Student: An aspartate in a loop of the Oenococcus oeni phage tail tube assembly chaperone faces an arginine from this antibody Fv.

The target is: MKILVKEFQEKPFEVPSSNRNVKKSLKIQISMNEADDIKDKSPLEIFKIRESNLDEMKIFIVETLRLNPKQIEKYDDLDVYSQIPSIAGHISGRLLGVPEDVFQKSVEEADKAKK

The starting Fv is: VH: EVQLVQSGAEVKKPGESLKISCKGSGYGAQFPPTGWVRQMPGKGLEWMGYILRLLNLIRYSEKFKVQVTISADKSISTAYLQWSSLKASDTAMYYCARIAMEHGRLSFFDVWGQGTLVTVSS VL: DIVMTQTPLSLSVTPGQPASISCRSSQSVLAIFGTEKLHWYLQKPGQSPQLLILEASNQFSGVPDRFSGSGSGTDFTLKISRVEAEDVGVYYCMQTYSRPWTFGQGTKVEIK

Predicted structure:
Amino acid sequence: MKILVKEFQEKPFEVPSSNRNVKKSLKIQISMNEADDIKDKSPLEIFKIRESNLDEMKIFIVETLRLNPKQIEKYDDLDVYSQIPSIAGHISGRLLGVPEDVFQKSVEEADKAKK
Amino acid sequence: EVQLVQSGAEVKKPGESLKISCKGSGYGAQFPPTGWVRQMPGKGLEWMGYILRLLNLIRYSEKFKVQVTISADKSISTAYLQWSSLKASDTAMYYCARIAMEHGRLSFFDVWGQGTLVTVSS
Amino acid sequence: DIVMTQTPLSLSVTPGQPASISCRSSQSVLAIFGTEKLHWYLQKPGQSPQLLILEASNQFSGVPDRFSGSGSGTDFTLKISRVEAEDVGVYYCMQTYSRPWTFGQGTKVEIK
């Protein structure tokens, strides 16, 4: 499967639709969606959930795209609140069969609205 | 251009079953996250639930969990809302809507179907 | 459940004049990694709802610049800088922070 992640390179990544990658994608989607459910959680619990989810997203992106050291340096400069979750959600969603236009159109329209 | 096309208006009697559909244009085997919204006559909007078919993830508002079933058919890019036994109080307009994913999460309705009017009367 | 409370529930506006609609949530709708999970919809008479503002302040594509959103935490506002005849309908705020997703009661906007 070809997935464009322009933050790391201009050419699409070749990402196998393997059982391993699909299972990783399920796990990260569940983790990301549950990280937003903070009802009845203490500030310390919220901080731990956020920190864990950031670590999980990094592992997922780096391993699934097989980022080289130069691309990992680019990763470390990305916005943790918008760019990183968007990249993780894009890769995992595509591997799970979510249509491309659900992601790119929404992000582009939101970015236009902020400019 | 993405469009969601819903099945036509229905007139039913209490106790009858019904299954209404929402078909996405241009979505072969890849059907987007889809939600269902009820609007009772003269009233506001109520979220009923959504389906993320490829994750086998279906979530209901507790109000609707035992009243309706949300499903999808992969082969024809169609989501469904169905009742096993309609009540007069089910008379409403029913919308399907595509859910955009923002920052990796289900976020907002960006494309709406035209609505399906369901009338349940004796 | 998060309760979304809109004020006013109805307003009549002279064409060309501004309008302002308030939406208050019973708890914060700020996602841990995102922005405010608060969105605004317009339902014109006889039509499906349409998205105007996403994530509190971002205009959806094709929405006229006269529509703007602001707010954070629990207090949000939709503003129409110059109301036009085509702006008639019912405006809803909606939160997607926590299931069940919930709408405000709606604000009916009419032209005087």
């Amino acid at each position: 499967m070809k997935i464009l992640v322009k933050e790391f390179q201009e050419k699409p990544f070749e990402v196998p639709s393997s059982n391993r990658n699909v299972k990783k994608s399920l796990k990260i989607q569940i983790s990301m969606n549950e990280a937003d459910d903070i009802k009845d959680k203490s500030p310390l619990e919220i901080f731990k959930i956020r920190e864990s989810n950031l670590d999980e997203m990094k592992i997922f992106i780096v391993e699934t795209l097989r980022l080289n050291p130069k691309q990992i340096e680019k990763y470390d400069d990305l916005d943790v609140y918008s760019q990183i979750p968007s990249i993780a959600g894009h890769i995992s969603g595509r591997l799970l069969g979510v249509p491309e236009d659900v992601f790119q159109k929404s992000v582009e329209e939101a970015d236009k609205a902020k400019k | 251009e993405v469009q969601l096309v819903q099945s036509g208006a229905e007139v039913k009697k209490p106790g009858e079953s019904l299954k209404i559909s929402c078909k996405g244009s241009g979505y072969g085997a890849q059907f987007p996250p889809t939600g269902w919204v009820r609007q009772m006559p003269g009233k506001g909007l109520e979220w009923m639930g959504y389906i993320l078919r490829l994750l086998n993830l279906i979530r209901y508002s507790e109000k609707f969990k035992v009243q309706v079933t949300i499903s999808a058919d992969k082969s024809i890019s169609t989501a469904y809302l169905q009742w096993s036994s309609l009540k007069a109080s089910d008379t409403a307009m029913y919308y399907c809507a595509r859910i955009a994913m923002e920052h990796g999460r289900l976020s907002f309705f960006d494309v709406w179907g035209q609505g399906t009017l369901v009338t349940v009367s004796s | 459940d998060i309760v979304m409370t809109q004020t006013p529930l109805s307003l009549s506006v002279t064409p060309g004049q501004p309008a302002s609609i308030s939406c208050r949530s019973s708890q914060s709708v700020l996602a841990i990694f995102g922005t405010e999970k608060l969105h605004w919809y317009l339902q014109k008479p006889g039509q499906s709802p349409q998205l105007l503002i996403l994530e509190a302040s971002n205009q959806f594509s094709g929405v006229p610049d006269r529509f703007s959103g602001s707010g954070s935490g629990t207090d949000f506002t939709l503003k129409i800088s110059r109301v036009e005849a085509e702006d008639v309908g019912v405006y809803y705020c909606m939160q997607t922070y926590s299931r069940p997703w919930t709408f405000g009661q709606g604000t009916k906007v009419e032209i005087k």

Numbering is sequential along each chain. HC and LC mark the antibody's heavy and light chains, and residues with neither label are the target's. How is each candidate judged?

Tutor: Against the template, the best design so far. Every structure and change in binding is predicted, not measured.

Student: Is HC A100T + HC R105I likely to strengthen binding?

Tutor: No, it probably weakens it greatly. In CDR-H3, HC R105 forms a salt bridge with that aspartate, D36, and HC A100 grazes V102. The candidate has no reliable pose. Isoleucine cannot pair with a charge, a plausible cost, though either edit could be responsible.

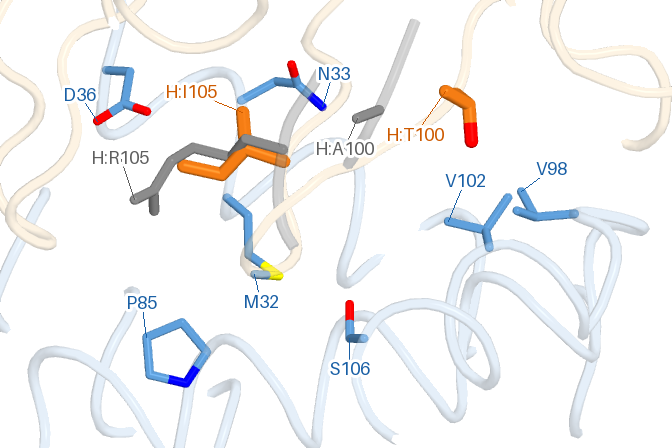
HC A100T + HC R105I near M32, D36 and V102, with old side chains gray, new ones orange and target residues blue. Each close-up shows one of several predicted models, with close polar atoms joined by dashes; the text follows the consensus of the predictions, so the two can differ.

Student: Does HC F31Y improve binding?

Tutor: No, predicted binding is worse. HC F31, in CDR-H1, only brushes P99, and the tyrosine version cannot be placed confidently. So faint a contact doesn't explain the loss.

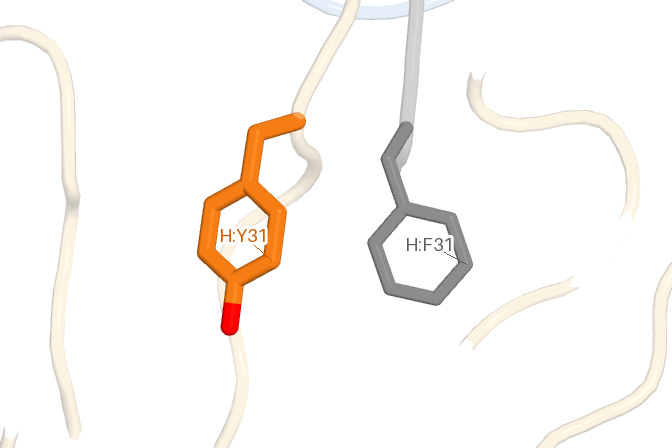
HC F31Y, with no target residue close enough to draw.

Student: How would you characterise LC G34L + LC Y97L?

Tutor: Favourable: predicted binding improves, and this becomes the template. In CDR-L1, leucine rests against Y81, which glycine scarcely reaches. In CDR-L3, LC L97 keeps the I38 contact and adds D36. Hydrogen bonds also appear from LC S98 to D37 and from the HC L106 backbone to N33. The fit seems closer, but neither edit is tested alone.

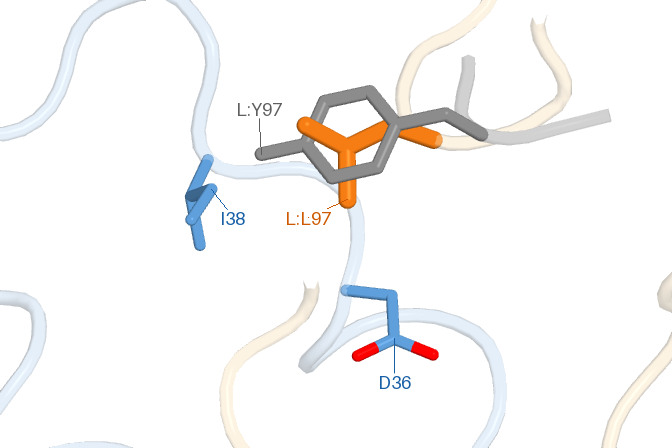
LC Y97L beside D36 and I38.

Student: Is HC R105F likely to strengthen binding?

Tutor: No, it is probably neutral, so the template stays. Phenylalanine still lies against M32 and D36 and adds P85, but the salt bridge goes, and HC L55 leaves L96. Ring packing may offset the missing charge.

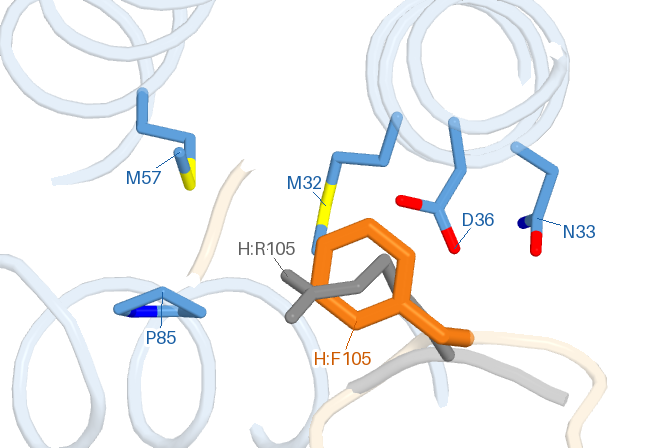
HC R105F among M32, D36 and P85.

Student: Does HC R105S + LC F33N improve binding?

Tutor: No, it is predicted to make binding far worse. Serine holds neither M32 nor D36. LC F33, in CDR-L1, nestles among R50, N53, L54, M57, Y81 and P85, while asparagine keeps only Y81. Backbone hydrogen bonds from the antibody to N33 and R50 also vanish. Both replacements look too small and polar for these surfaces.

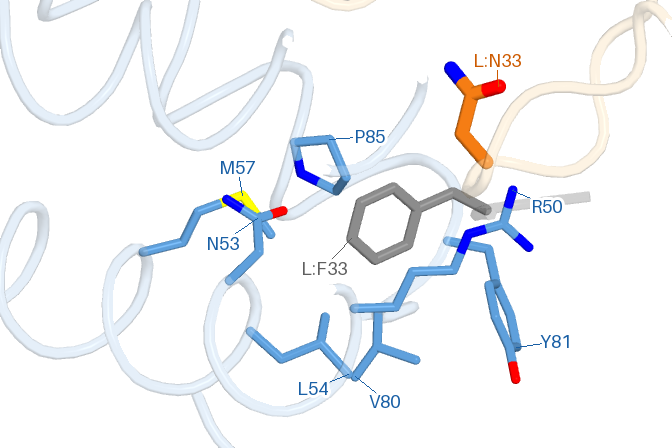
LC F33N with R50, L54, M57 and Y81.

Student: What is the effect of LC L30M + LC I32L?

Tutor: Unfavourable: modelled binding suffers. In CDR-L1, methionine gives up a faint touch on I38. LC L32 retains isoleucine's contacts with A35, I38 and R50, but neighbouring LC F33 loses R50, so the loop may sit less snugly.

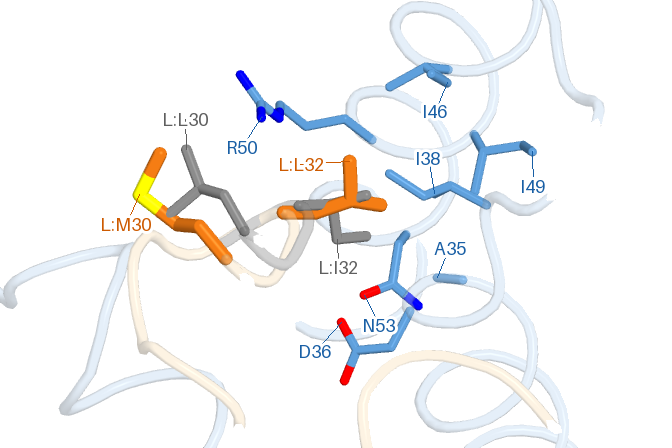
LC L30M + LC I32L near A35, I38 and R50.

Student: Is HC L55I + LC F33E likely to strengthen binding?

Tutor: No, it probably weakens it severely. No dependable pose emerges. HC L55, in CDR-H2, normally meets L26 and L96. The likelier culprit is glutamate, which would bring a charge into the greasy patch around L54 and M57, but the pair doesn't isolate it.

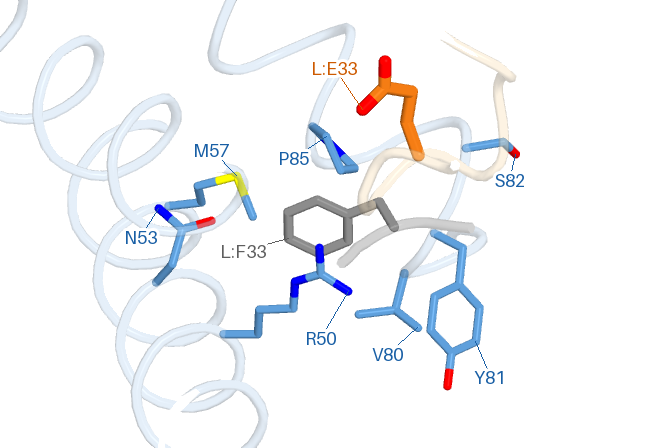
LC F33E with R50, M57 and Y81.

Student: Does HC P33W + LC I32W improve binding?

Tutor: No, computed binding is worse. The CDR-H1 tryptophan meets L96 where proline meets V102. LC W32 leaves I38 for N53 and L54, and its backbone hydrogen bond moves from R50 to D36. The pose shifts, separating HC Q30 from P99, HC L55 from L96 and HC R59 from E34. The added bulk may force that movement.

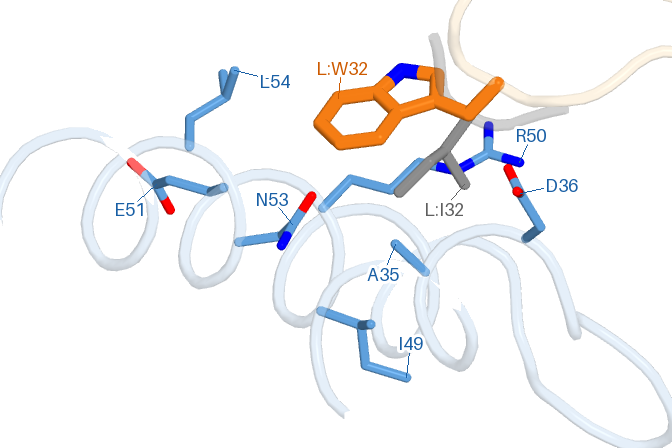
LC I32W near D36, R50, N53 and L54.

Student: Characterise HC L55I + LC L30W.

Tutor: Unfavourable: binding is expected to suffer. Isoleucine preserves the L26 and L96 contacts, while tryptophan loses the brush with I38 and finds no stable partner. HC E102 gains S106, but LC F33 again loses R50, hinting at a disturbed CDR-L1.

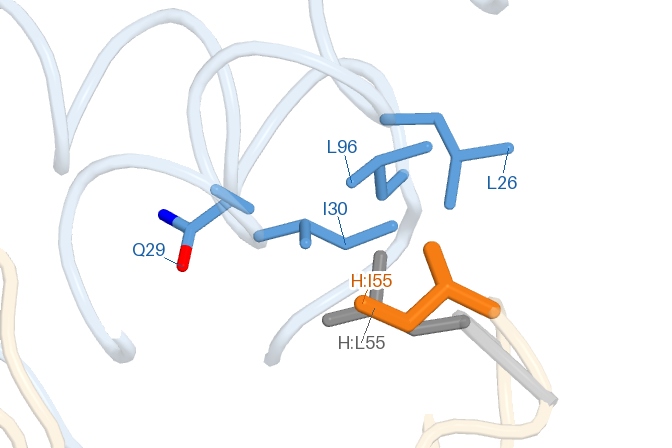
HC L55I beside L26, Q29 and L96.

Student: Is LC I32H likely to strengthen binding?

Tutor: No, it probably weakens it. Histidine keeps A35 and R50 but drops I38, and the backbone bond switches to D36. HC P33 gains V98, yet HC R59 loses E34, HC L106 loses N33 and LC F33 loses R50. A flat polar ring seems to suit this nook less than a branched hydrocarbon.

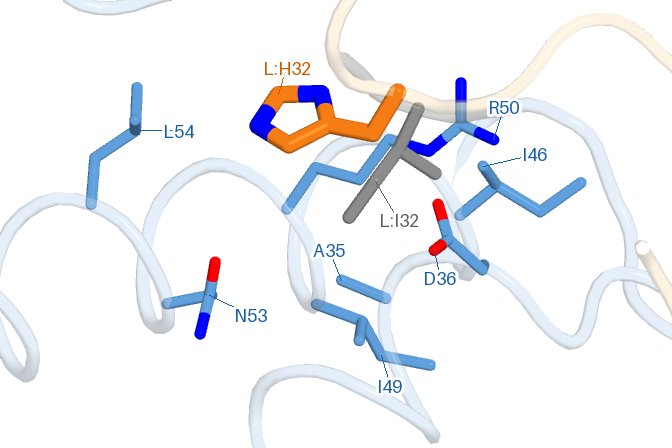
LC I32H near A35, D36 and R50.

Student: Does HC H103P improve binding?

Tutor: No, predicted binding is far worse. Histidine lies against S82, and with proline no convincing pose remains. Proline restricts the backbone and lacks an amide hydrogen, so it may distort CDR-H3.

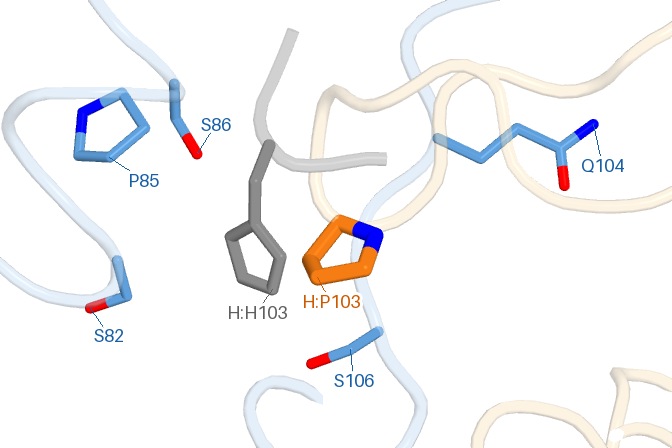
HC H103P laid onto the template's pose, near S82, P85 and S86.

Student: What is the effect of HC P32Y + LC R99H?

Tutor: Favourable: computed binding improves, giving a new template. In CDR-L3, histidine trades a salt bridge with E34 for a hydrogen bond to D37, keeping the backbone bond to K39. In CDR-H1, tyrosine gives up proline's contact with P99 and just reaches E109. The pose shifts: HC Y27 moves from P99 to V102, HC Q30 leaves P99, HC L55 leaves L96, and HC F31 settles onto V98 and P99. Either edit might drive this reseating.

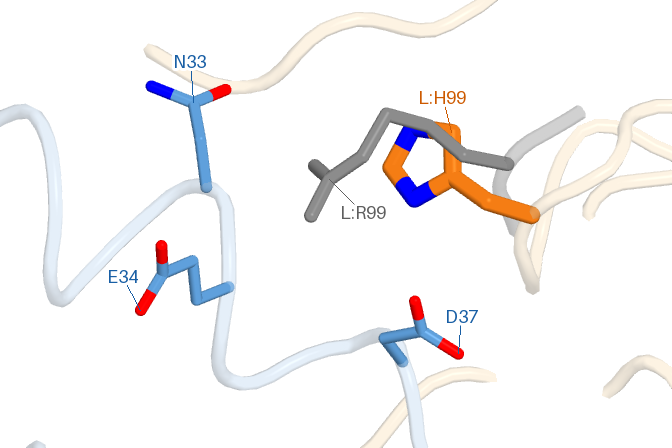
LC R99H with N33, E34 and D37.

Student: Is LC S98D likely to strengthen binding?

Tutor: No, it probably weakens it greatly. This CDR-L3 serine hydrogen-bonds to D37 and the K39 backbone, and the candidate has no trustworthy pose. Aspartate lacks the donor hydroxyl and would presumably repel D37.

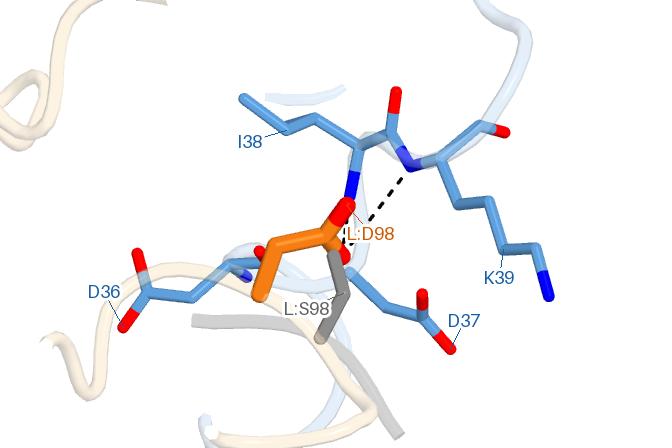
LC S98D beside D36, D37, I38 and K39.

Student: Does HC F31Y improve binding on this template?

Tutor: Yes, it is predicted to, and it is kept. Tyrosine covers V98, P99 and V102 just as phenylalanine does, while HC Y27 loses D101 and V102, so the contacts don't explain the gain. The same edit hurts the starting design, perhaps because the ring is not yet seated there.

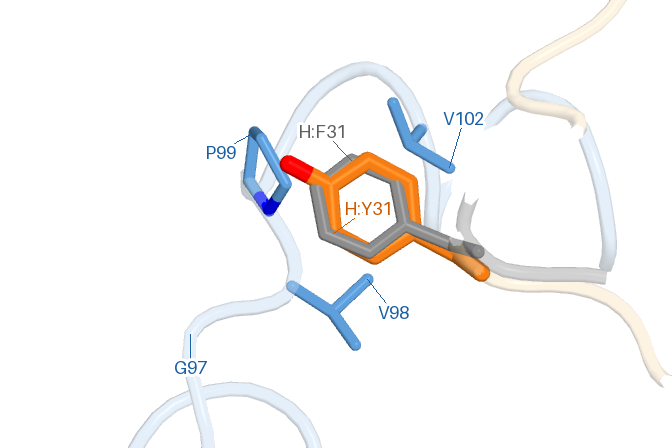
HC F31Y against V98, P99 and V102.

Student: Which design is best overall?

Tutor: The one carrying HC F31Y + HC P32Y + LC G34L + LC Y97L + LC R99H, predicted to bind far better than the start.

Its sequence is: VH: EVQLVQSGAEVKKPGESLKISCKGSGYGAQYYPTGWVRQMPGKGLEWMGYILRLLNLIRYSEKFKVQVTISADKSISTAYLQWSSLKASDTAMYYCARIAMEHGRLSFFDVWGQGTLVTVSS VL: DIVMTQTPLSLSVTPGQPASISCRSSQSVLAIFLTEKLHWYLQKPGQSPQLLILEASNQFSGVPDRFSGSGSGTDFTLKISRVEAEDVGVYYCMQTLSHPWTFGQGTKVEIK

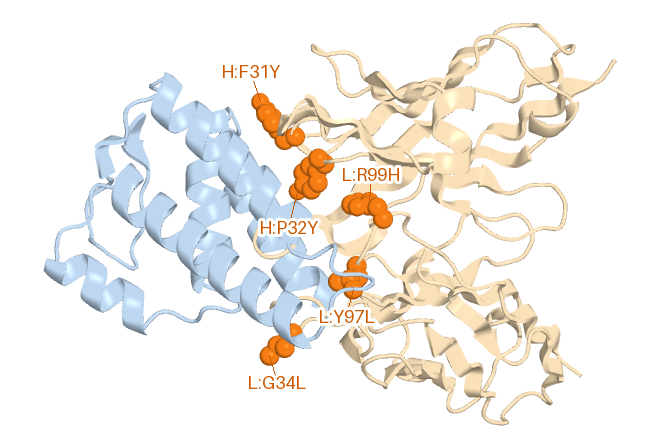
The final complex, with the target pale blue, the binder pale orange and side chains differing from the start as orange spheres.

Student: What does this target want from a binder?

Tutor: The predictions favour a hydrophobic CDR-L1: LC I32 against A35 and I38, aromatic LC F33 against L54 and M57, and LC L34 on Y81. Along the loop from D36 to K39, they favour LC L97 for packing and LC S98 and LC H99 for hydrogen bonds. In CDR-H3, HC H103 meets S82 and S86, and HC R105 pairs with D36, though phenylalanine does about as well. HC Y31 suits the V98 and P99 patch in the shifted pose, where HC Y32 bonds to E109.

They disfavour an acid facing D37, proline at HC 103, and histidine at LC 32. On the weaker evidence of paired edits, they also disfavour polar residues at LC 33, leucine or tryptophan at LC 32, methionine or tryptophan at LC 30, and serine or isoleucine at HC 105.